# Reading a nanobody's interface with a blue copper protein

The nanobody covers a surface made mostly of loops, where threonines, aspartates, glycines and prolines lie near a histidine on a strand. That surface belongs to the target, a bacterial blue (type 1) copper domain-containing protein.

Target sequence: MKFTTDRIEVTAGTTVRWTNNDQLQHTVTATDGSWDSGLINPGGSWTHTFTQPGEYSFHCTPHPFMKGVVVVRQP

Starting nanobody: QVQLQESGGGLVQAGGSLRLSCTTSGFTAGSFRMSWFRQAPGEEREFVGAINLRAVRLYYADSVKGRFTISRDNAKNTFYLQMNSLKTEDTAVYYCAAFEYDSSKGDTSEYWGQGTQVTVSS

In silico complex, binder last:
């Protein structure tokens, strides 16, 4: 079990949408705790807008081995 | 060093209540986020619930929603799991867990307690 895409590269100001296409509940939770989708049901989605450049590690709280990163770059 | 310690487990009759504690130490800025998991014999570890004080989130697995409540004592580095209306299927070893980003490694450090046994008898 893992995120379909575990590395997301965007420019600042981009809104990212995570969609749960699985049969289990998942979250996308910033490792530093600053953003957290809460539980996303199967077929549900959650969005977050990244305004500052940086690397933002995240994981699934129910499934901590499911990890990813959002890399936010300046244009 | 980061440490988590669970306590409060024990034997309880179905329909009863228990409160588990998770005391945290060694976090640089204190612990703002904690999850409870459980594992019954022969089963995979199962998510129970989580609190995220920075993102202001509190959520629970469907199997315990409405019966279990996570809280924190702001004066102490302690998180609680209040378990009400216990069922025999709630029998498990309960773990608290924390996850901390290590920017020097670019990765997440996982911290787990040793677990506390909860046994619910009929």

Every structure and outcome here comes from a predictive model, with nothing measured in a laboratory. Numbering runs sequentially along each chain rather than by an antibody scheme. Mutations are always in the binder, and each design is built on and compared with the incumbent, the best design so far.

## A55Q/E110F

Problem: In CDR2, A55 makes a backbone hydrogen bond with target G33 and rests against target W35. In CDR3, E110 grazes target P64. What do glutamine and phenylalanine do here?

Solution: They are predicted to destabilize the complex greatly, so the incumbent stays. The model finds no reliable binding arrangement, leaving no contacts to explain the loss.

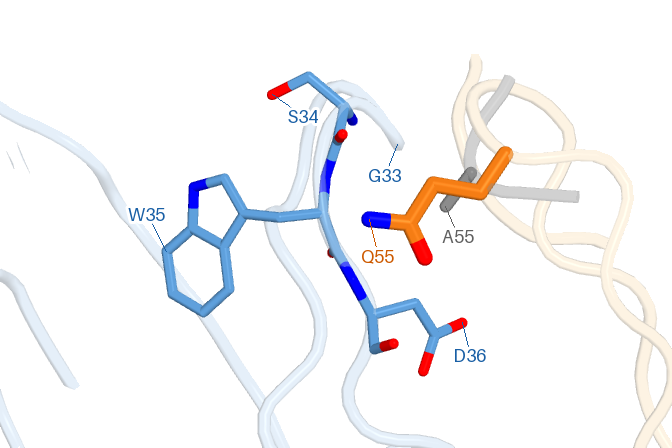
A55Q overlaid on the incumbent's pose near target G33 and W35, with the old side chain gray, the new one orange and target residues blue. These views use one predicted model apiece and draw its polar contacts as dashes; the text follows the consensus of the predictions, so the two can differ.

## Y59R/E110P

Problem: CDR2's Y59 touches target T27, D36, G38, L39 and T61, hydrogen bonding to D36 and T61. Binder E110 just reaches target P64. How do arginine and proline compare?

Solution: Predicted affinity is far lower, and the pair is dropped. No convincing pose emerges. Arginine may be a poor substitute for tyrosine's ring and hydroxyl, though proline could also distort CDR3.

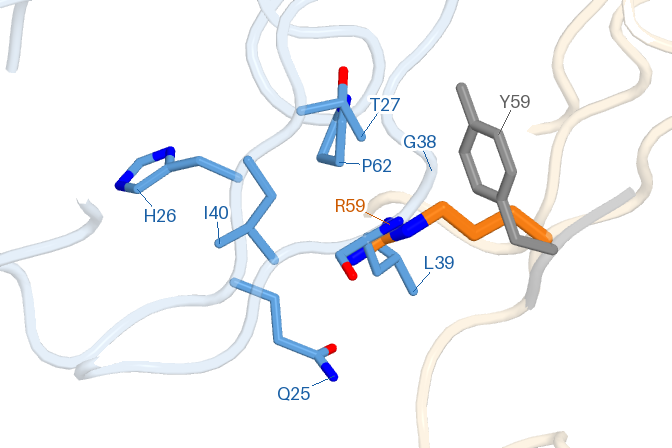
Y59R overlaid on the incumbent's pose near target T27, G38 and L39.

## A55Y/R57F

Problem: Binder A55 meets target G33 and W35, while nearby binder R57 lies along target D36 and S37, hydrogen bonding to their backbone. What follows when both become aromatic?

Solution: By the model, this design is much less likely to bind, and it is set aside. Its placement is uncertain, but two rings may be too bulky against this loop.

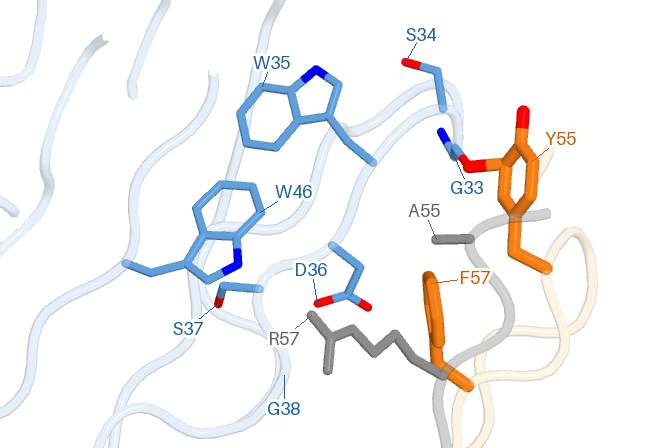
A55Y/R57F beside target G33, W35, D36 and S37.

## A55T/R57L

Problem: The same two binder residues line the target loop from G33 to S37. What if they become threonine and leucine?

Solution: The design is predicted to bind more weakly and is not kept. Threonine touches target W35 and leucine touches target D36, but the hydrogen bonds from both positions disappear. Perhaps the new packing is too little to repay that loss.

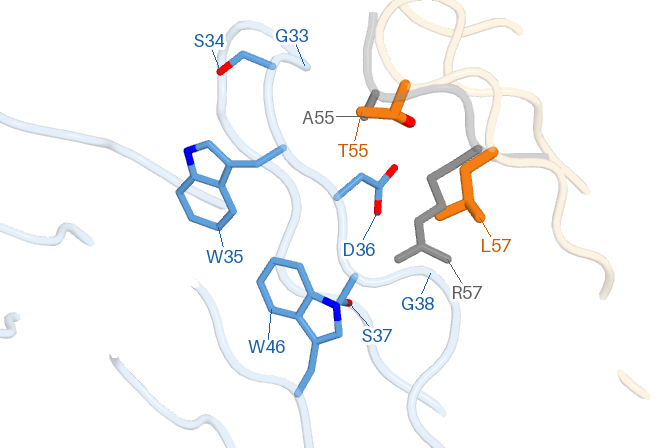
A55T/R57L beside target G33, W35, D36 and S37.

## R54K/Y59S/Y101T

Problem: CDR2's R54 hydrogen bonds to the backbone of target D32, binder Y59 bridges target D36 and T61, and CDR3's Y101 leans on target T31 and S57. What comes of replacing all three?

Solution: Predicted affinity falls sharply, and the incumbent stands. The model cannot settle on a pose. Removing two rings probably strips away packing, although lysine's share is unknown.

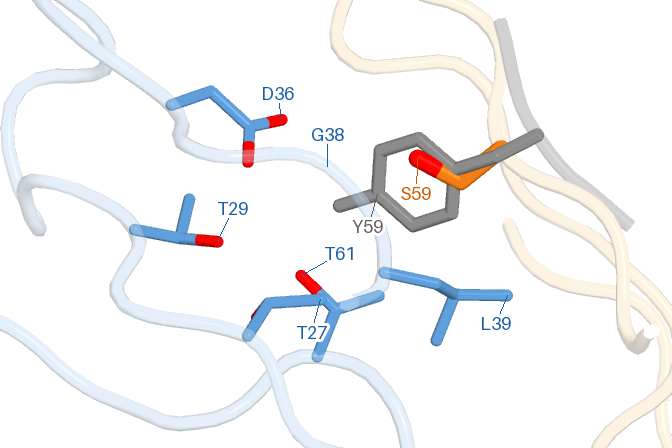
Y59S among target T27, D36, L39 and T61.

## R33I/Y59H

Problem: CDR1's R33 touches target T29 and hydrogen bonds to target H59. The binder's Y59 spans target T27, D36, G38, L39 and T61. How do isoleucine and histidine fare?

Solution: Together they are predicted to destabilize the complex and are discarded. Isoleucine keeps target T29 but loses the hydrogen bond. The new histidine retains only target D36 and G38, suggesting that it is too short to span tyrosine's patch.

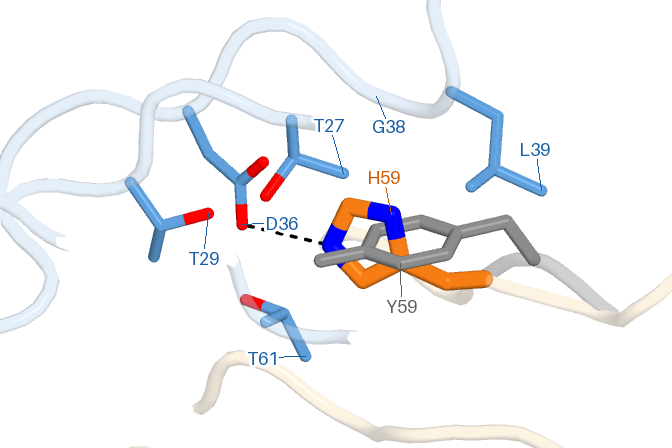
Y59H among target T27, D36, G38 and T61.

## N52R/R54Y/E110Y

Problem: In CDR2, N52 hydrogen bonds to target D36 and the backbone of target G33, and R54 to the backbone of target D32. Binder E110 brushes target P64. What do an arginine and two tyrosines change?

Solution: Binding becomes far less likely, by the model, so nothing carries forward. With no dependable pose, one can only suspect that arginine is too long for asparagine's niche.

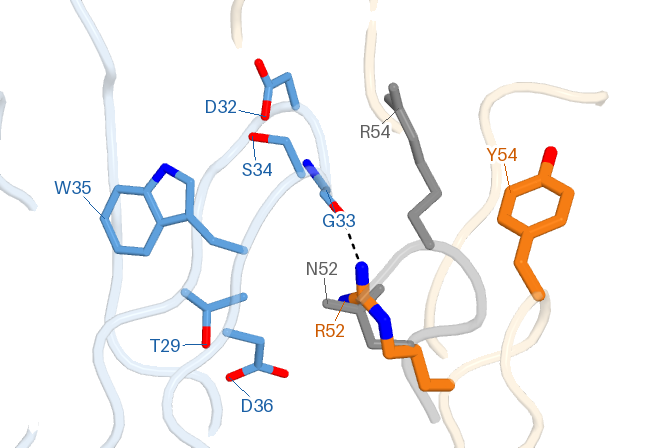
N52R/R54Y beside target D32, G33 and D36.

## S31I/F32V/F99R

Problem: CDR1's S31 and F32 make no steady target contact, and CDR3's F99 lies against target P64. What happens with isoleucine, valine and arginine?

Solution: This design is predicted to bind more tightly and becomes the incumbent. Valine meets target D32 and G33, while arginine touches target T31 and hydrogen bonds to target H59. Framework D62 gains a hydrogen bond to target Q25, though binder Y101 leaves target T31. A long hydrogen bond donor plausibly suits this polar patch, but the three mutations cannot be credited separately.

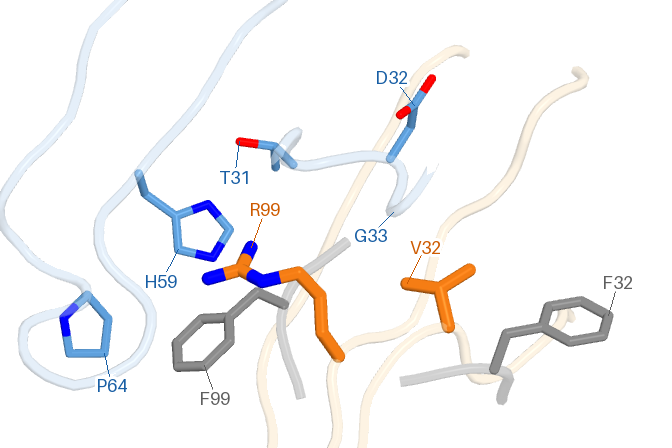
F32V/F99R with target T31, D32, G33, H59 and P64.

## R57L/T108S

Problem: Binder R57 hydrogen bonds to the backbone of target D36 and S37, and CDR3's T108 sits against target T31. Where do leucine and serine take the design?

Solution: Predicted affinity is higher, and both join the incumbent. Leucine contacts target D36, and serine only skims target T31. These sparser contacts do not explain the gain. R57L also appeared in a losing design with A55T, so its companions seem to matter.

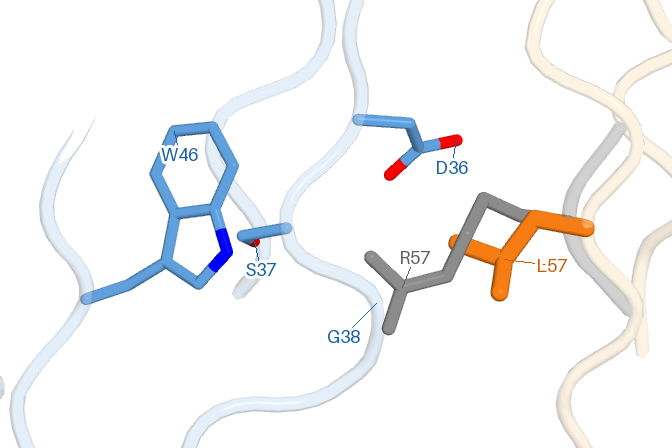
R57L beside target D36 and S37.

## R33Y/R54W/E110K

Problem: Binder R33 now contacts target H59 and T61, binder R54 forms a salt bridge with target D32, and binder E110 grazes target P64. What is the effect of two aromatics and a charge reversal?

Solution: The model predicts a strongly destabilized complex, and the incumbent holds. No pose is trustworthy, but tryptophan cannot form the salt bridge, which may contribute.

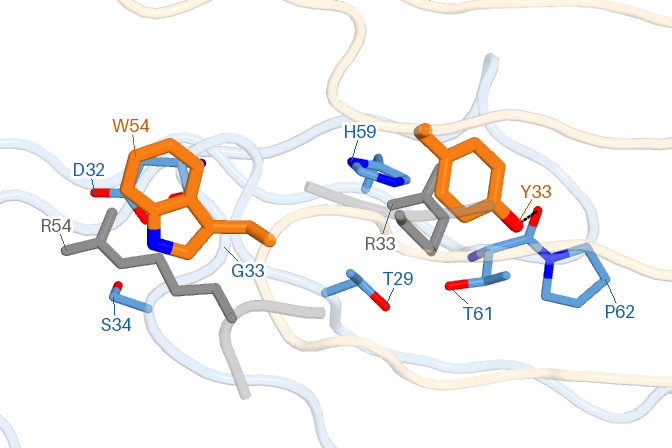
R33Y/R54W with target D32, G33, H59 and T61.

## R33T/R99Y

Problem: Binder R33 and R99 both press against target H59 and hydrogen bond to it. How does the site respond to threonine and tyrosine?

Solution: Weaker binding is predicted, and the pair is left behind. Threonine scarcely reaches target T29 and T61, while tyrosine lies against target T31 and H59. Losing both hydrogen bonds to the histidine is a likely cost.

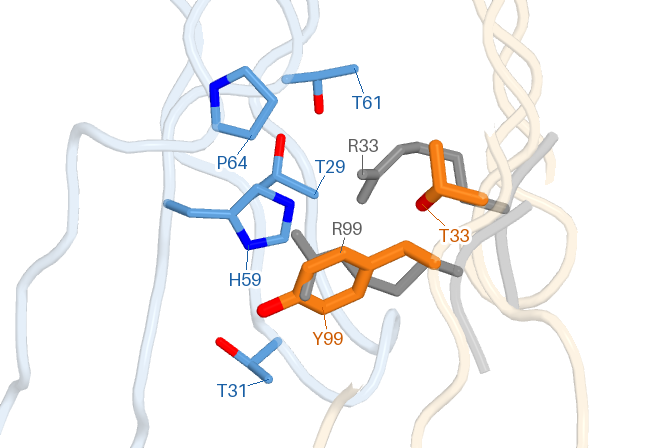
R33T/R99Y with target T29, T31, H59 and T61.

## G30N/V32T

Problem: In CDR1, G30 has no steady target partner, and V32 touches target D32 and G33. What does adding polar groups do?

Solution: Predicted affinity is essentially unchanged, so the incumbent remains. Asparagine finds no lasting contact, threonine brushes target D32, and binder R33 gains a hydrogen bond to target T61. The changes may be minor or may cancel.

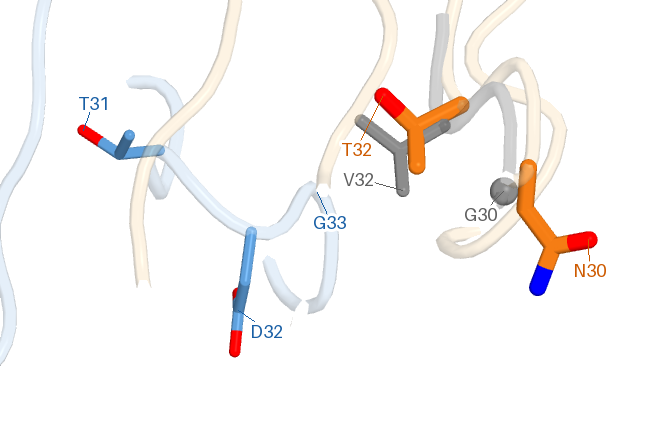
G30N/V32T near target T31, D32 and G33.

## R99H/S108T

Problem: Binder R99 hydrogen bonds to target H59, and binder S108 skims target T31. What results from introducing histidine and restoring threonine?

Solution: The model rates this design less likely to bind, and it is dropped. Threonine regains its packing against target T31, but the new histidine hardly reaches target H59 and makes no hydrogen bond to it. Arginine's reach probably matters.

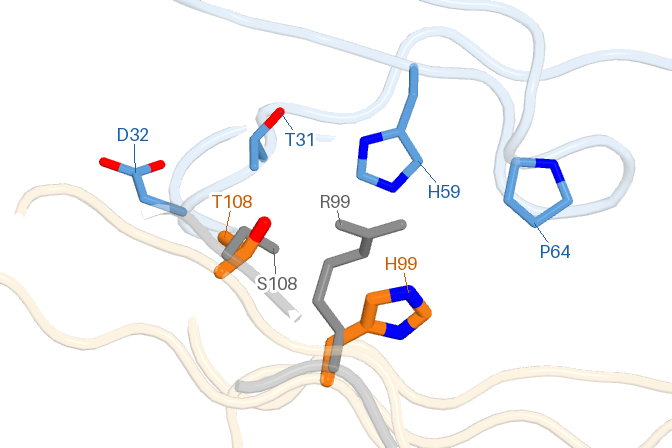
R99H/S108T with target T31 and H59.

## R33I/A55I

Problem: Binder R33 hydrogen bonds to target H59 and touches target T61, while binder A55 shares a backbone hydrogen bond with target G33. What do two isoleucines bring?

Solution: They are predicted to stabilize the complex, giving a new incumbent. Binder I33 settles against target T29, binder I55 meets target S34 and D36, and binder Y101 returns to target T31. Nonpolar packing apparently outweighs the two lost hydrogen bonds. Unlike the earlier R33I design, this one keeps binder Y59 and has binder R99 to engage the target histidine.

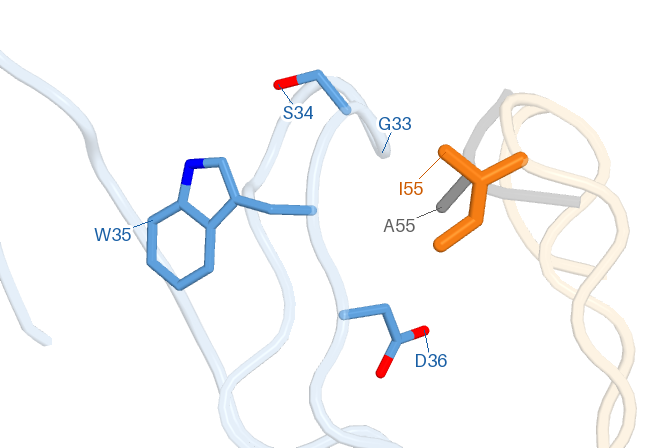
A55I beside target G33, S34 and D36.

## I55N/E110R

Problem: Binder I55 rests on target S34 and D36, and binder E110 now lies against target P64. How do asparagine and arginine compare?

Solution: Predicted affinity drops, and neither is kept. Arginine preserves the contact with target P64, whereas asparagine only grazes the target loop from G33 to D36. Looser packing there is the likelier cause, though the charge reversal may contribute.

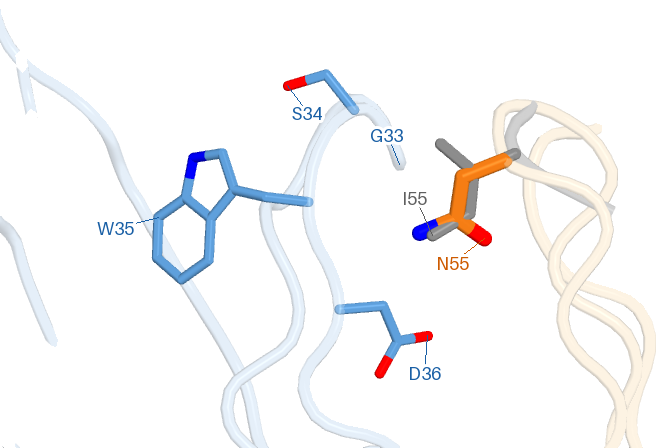
I55N beside target G33, S34, W35 and D36.

## S35G/N52M/R99I

Problem: CDR1's S35 lightly touches target T61. Binder N52 hydrogen bonds to target G33 and D36, and binder R99 to target H59. What happens with glycine, methionine and isoleucine?

Solution: The design is predicted to bind far more weakly and is rejected. The model cannot place it reliably. None of the replacements offers a side-chain hydrogen bond, a plausible handicap on this polar surface.

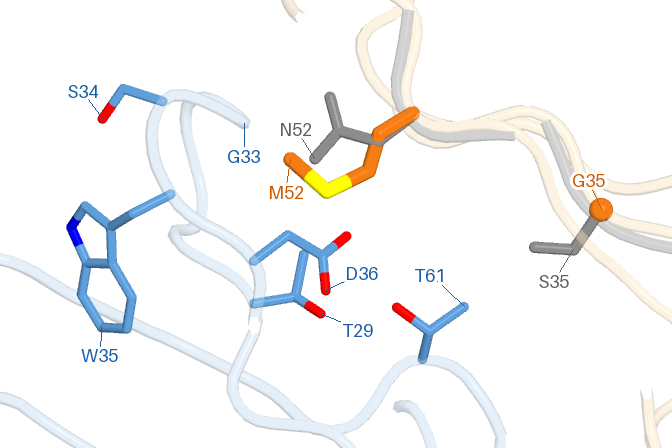
S35G/N52M overlaid on the incumbent's pose near target G33, D36 and T61.

## I33V/R99Y

Problem: Binder I33 contacts target T29, and binder R99 hydrogen bonds to target H59. What do valine and tyrosine make of these positions?

Solution: Predicted affinity is much lower, leaving the incumbent in place. Valine contacts target T61 and P64 instead of T29, suggesting a shifted pose. Tyrosine again touches target H59 without a hydrogen bond, which may remove an anchor.

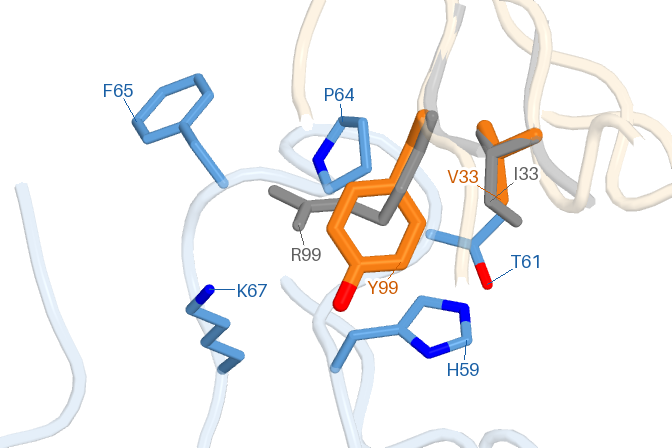
I33V/R99Y near target H59, T61 and P64, with the old binder overlaid on the new pose.

## What this target wants from a binder

The best design overall carries S31I/F32V/R33I/A55I/R57L/F99R/T108S and is predicted to bind far more tightly than the starting nanobody.

Its sequence: QVQLQESGGGLVQAGGSLRLSCTTSGFTAGIVIMSWFRQAPGEEREFVGAINLRIVLLYYADSVKGRFTISRDNAKNTFYLQMNSLKTEDTAVYYCAAREYDSSKGDSSEYWGQGTQVTVSS

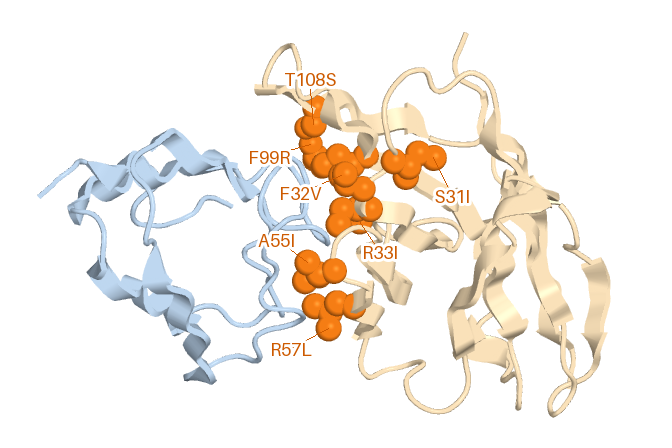
The whole final complex, with the target pale blue, the binder pale orange and side chains that differ from the start as orange spheres.

The predictions favor polar anchors surrounded by nonpolar packing, although no mutation is tested alone. In CDR2, they favor N52 hydrogen bonding to target G33 and D36, R54 pairing with target D32, and Y59 bridging target D36 and T61. In CDR3, they favor R99, long enough to hydrogen bond to target H59.

Around these anchors, the preferred binder uses branched aliphatic side chains: I33 on target T29, I55 on target S34 and D36, and L57 on target D36. Framework F37 and F47, never varied, cover target P62. Binder positions 30 and 32 appear to tolerate small polar residues.

The predictions argue against replacing the anchors, against polar or aromatic residues at binder position 55, and against leaving target H59 without a hydrogen bond partner. Every design that alters binder E110 also has lower predicted affinity, but each changes a CDR2 contact too, so the case for keeping that glutamate is less certain.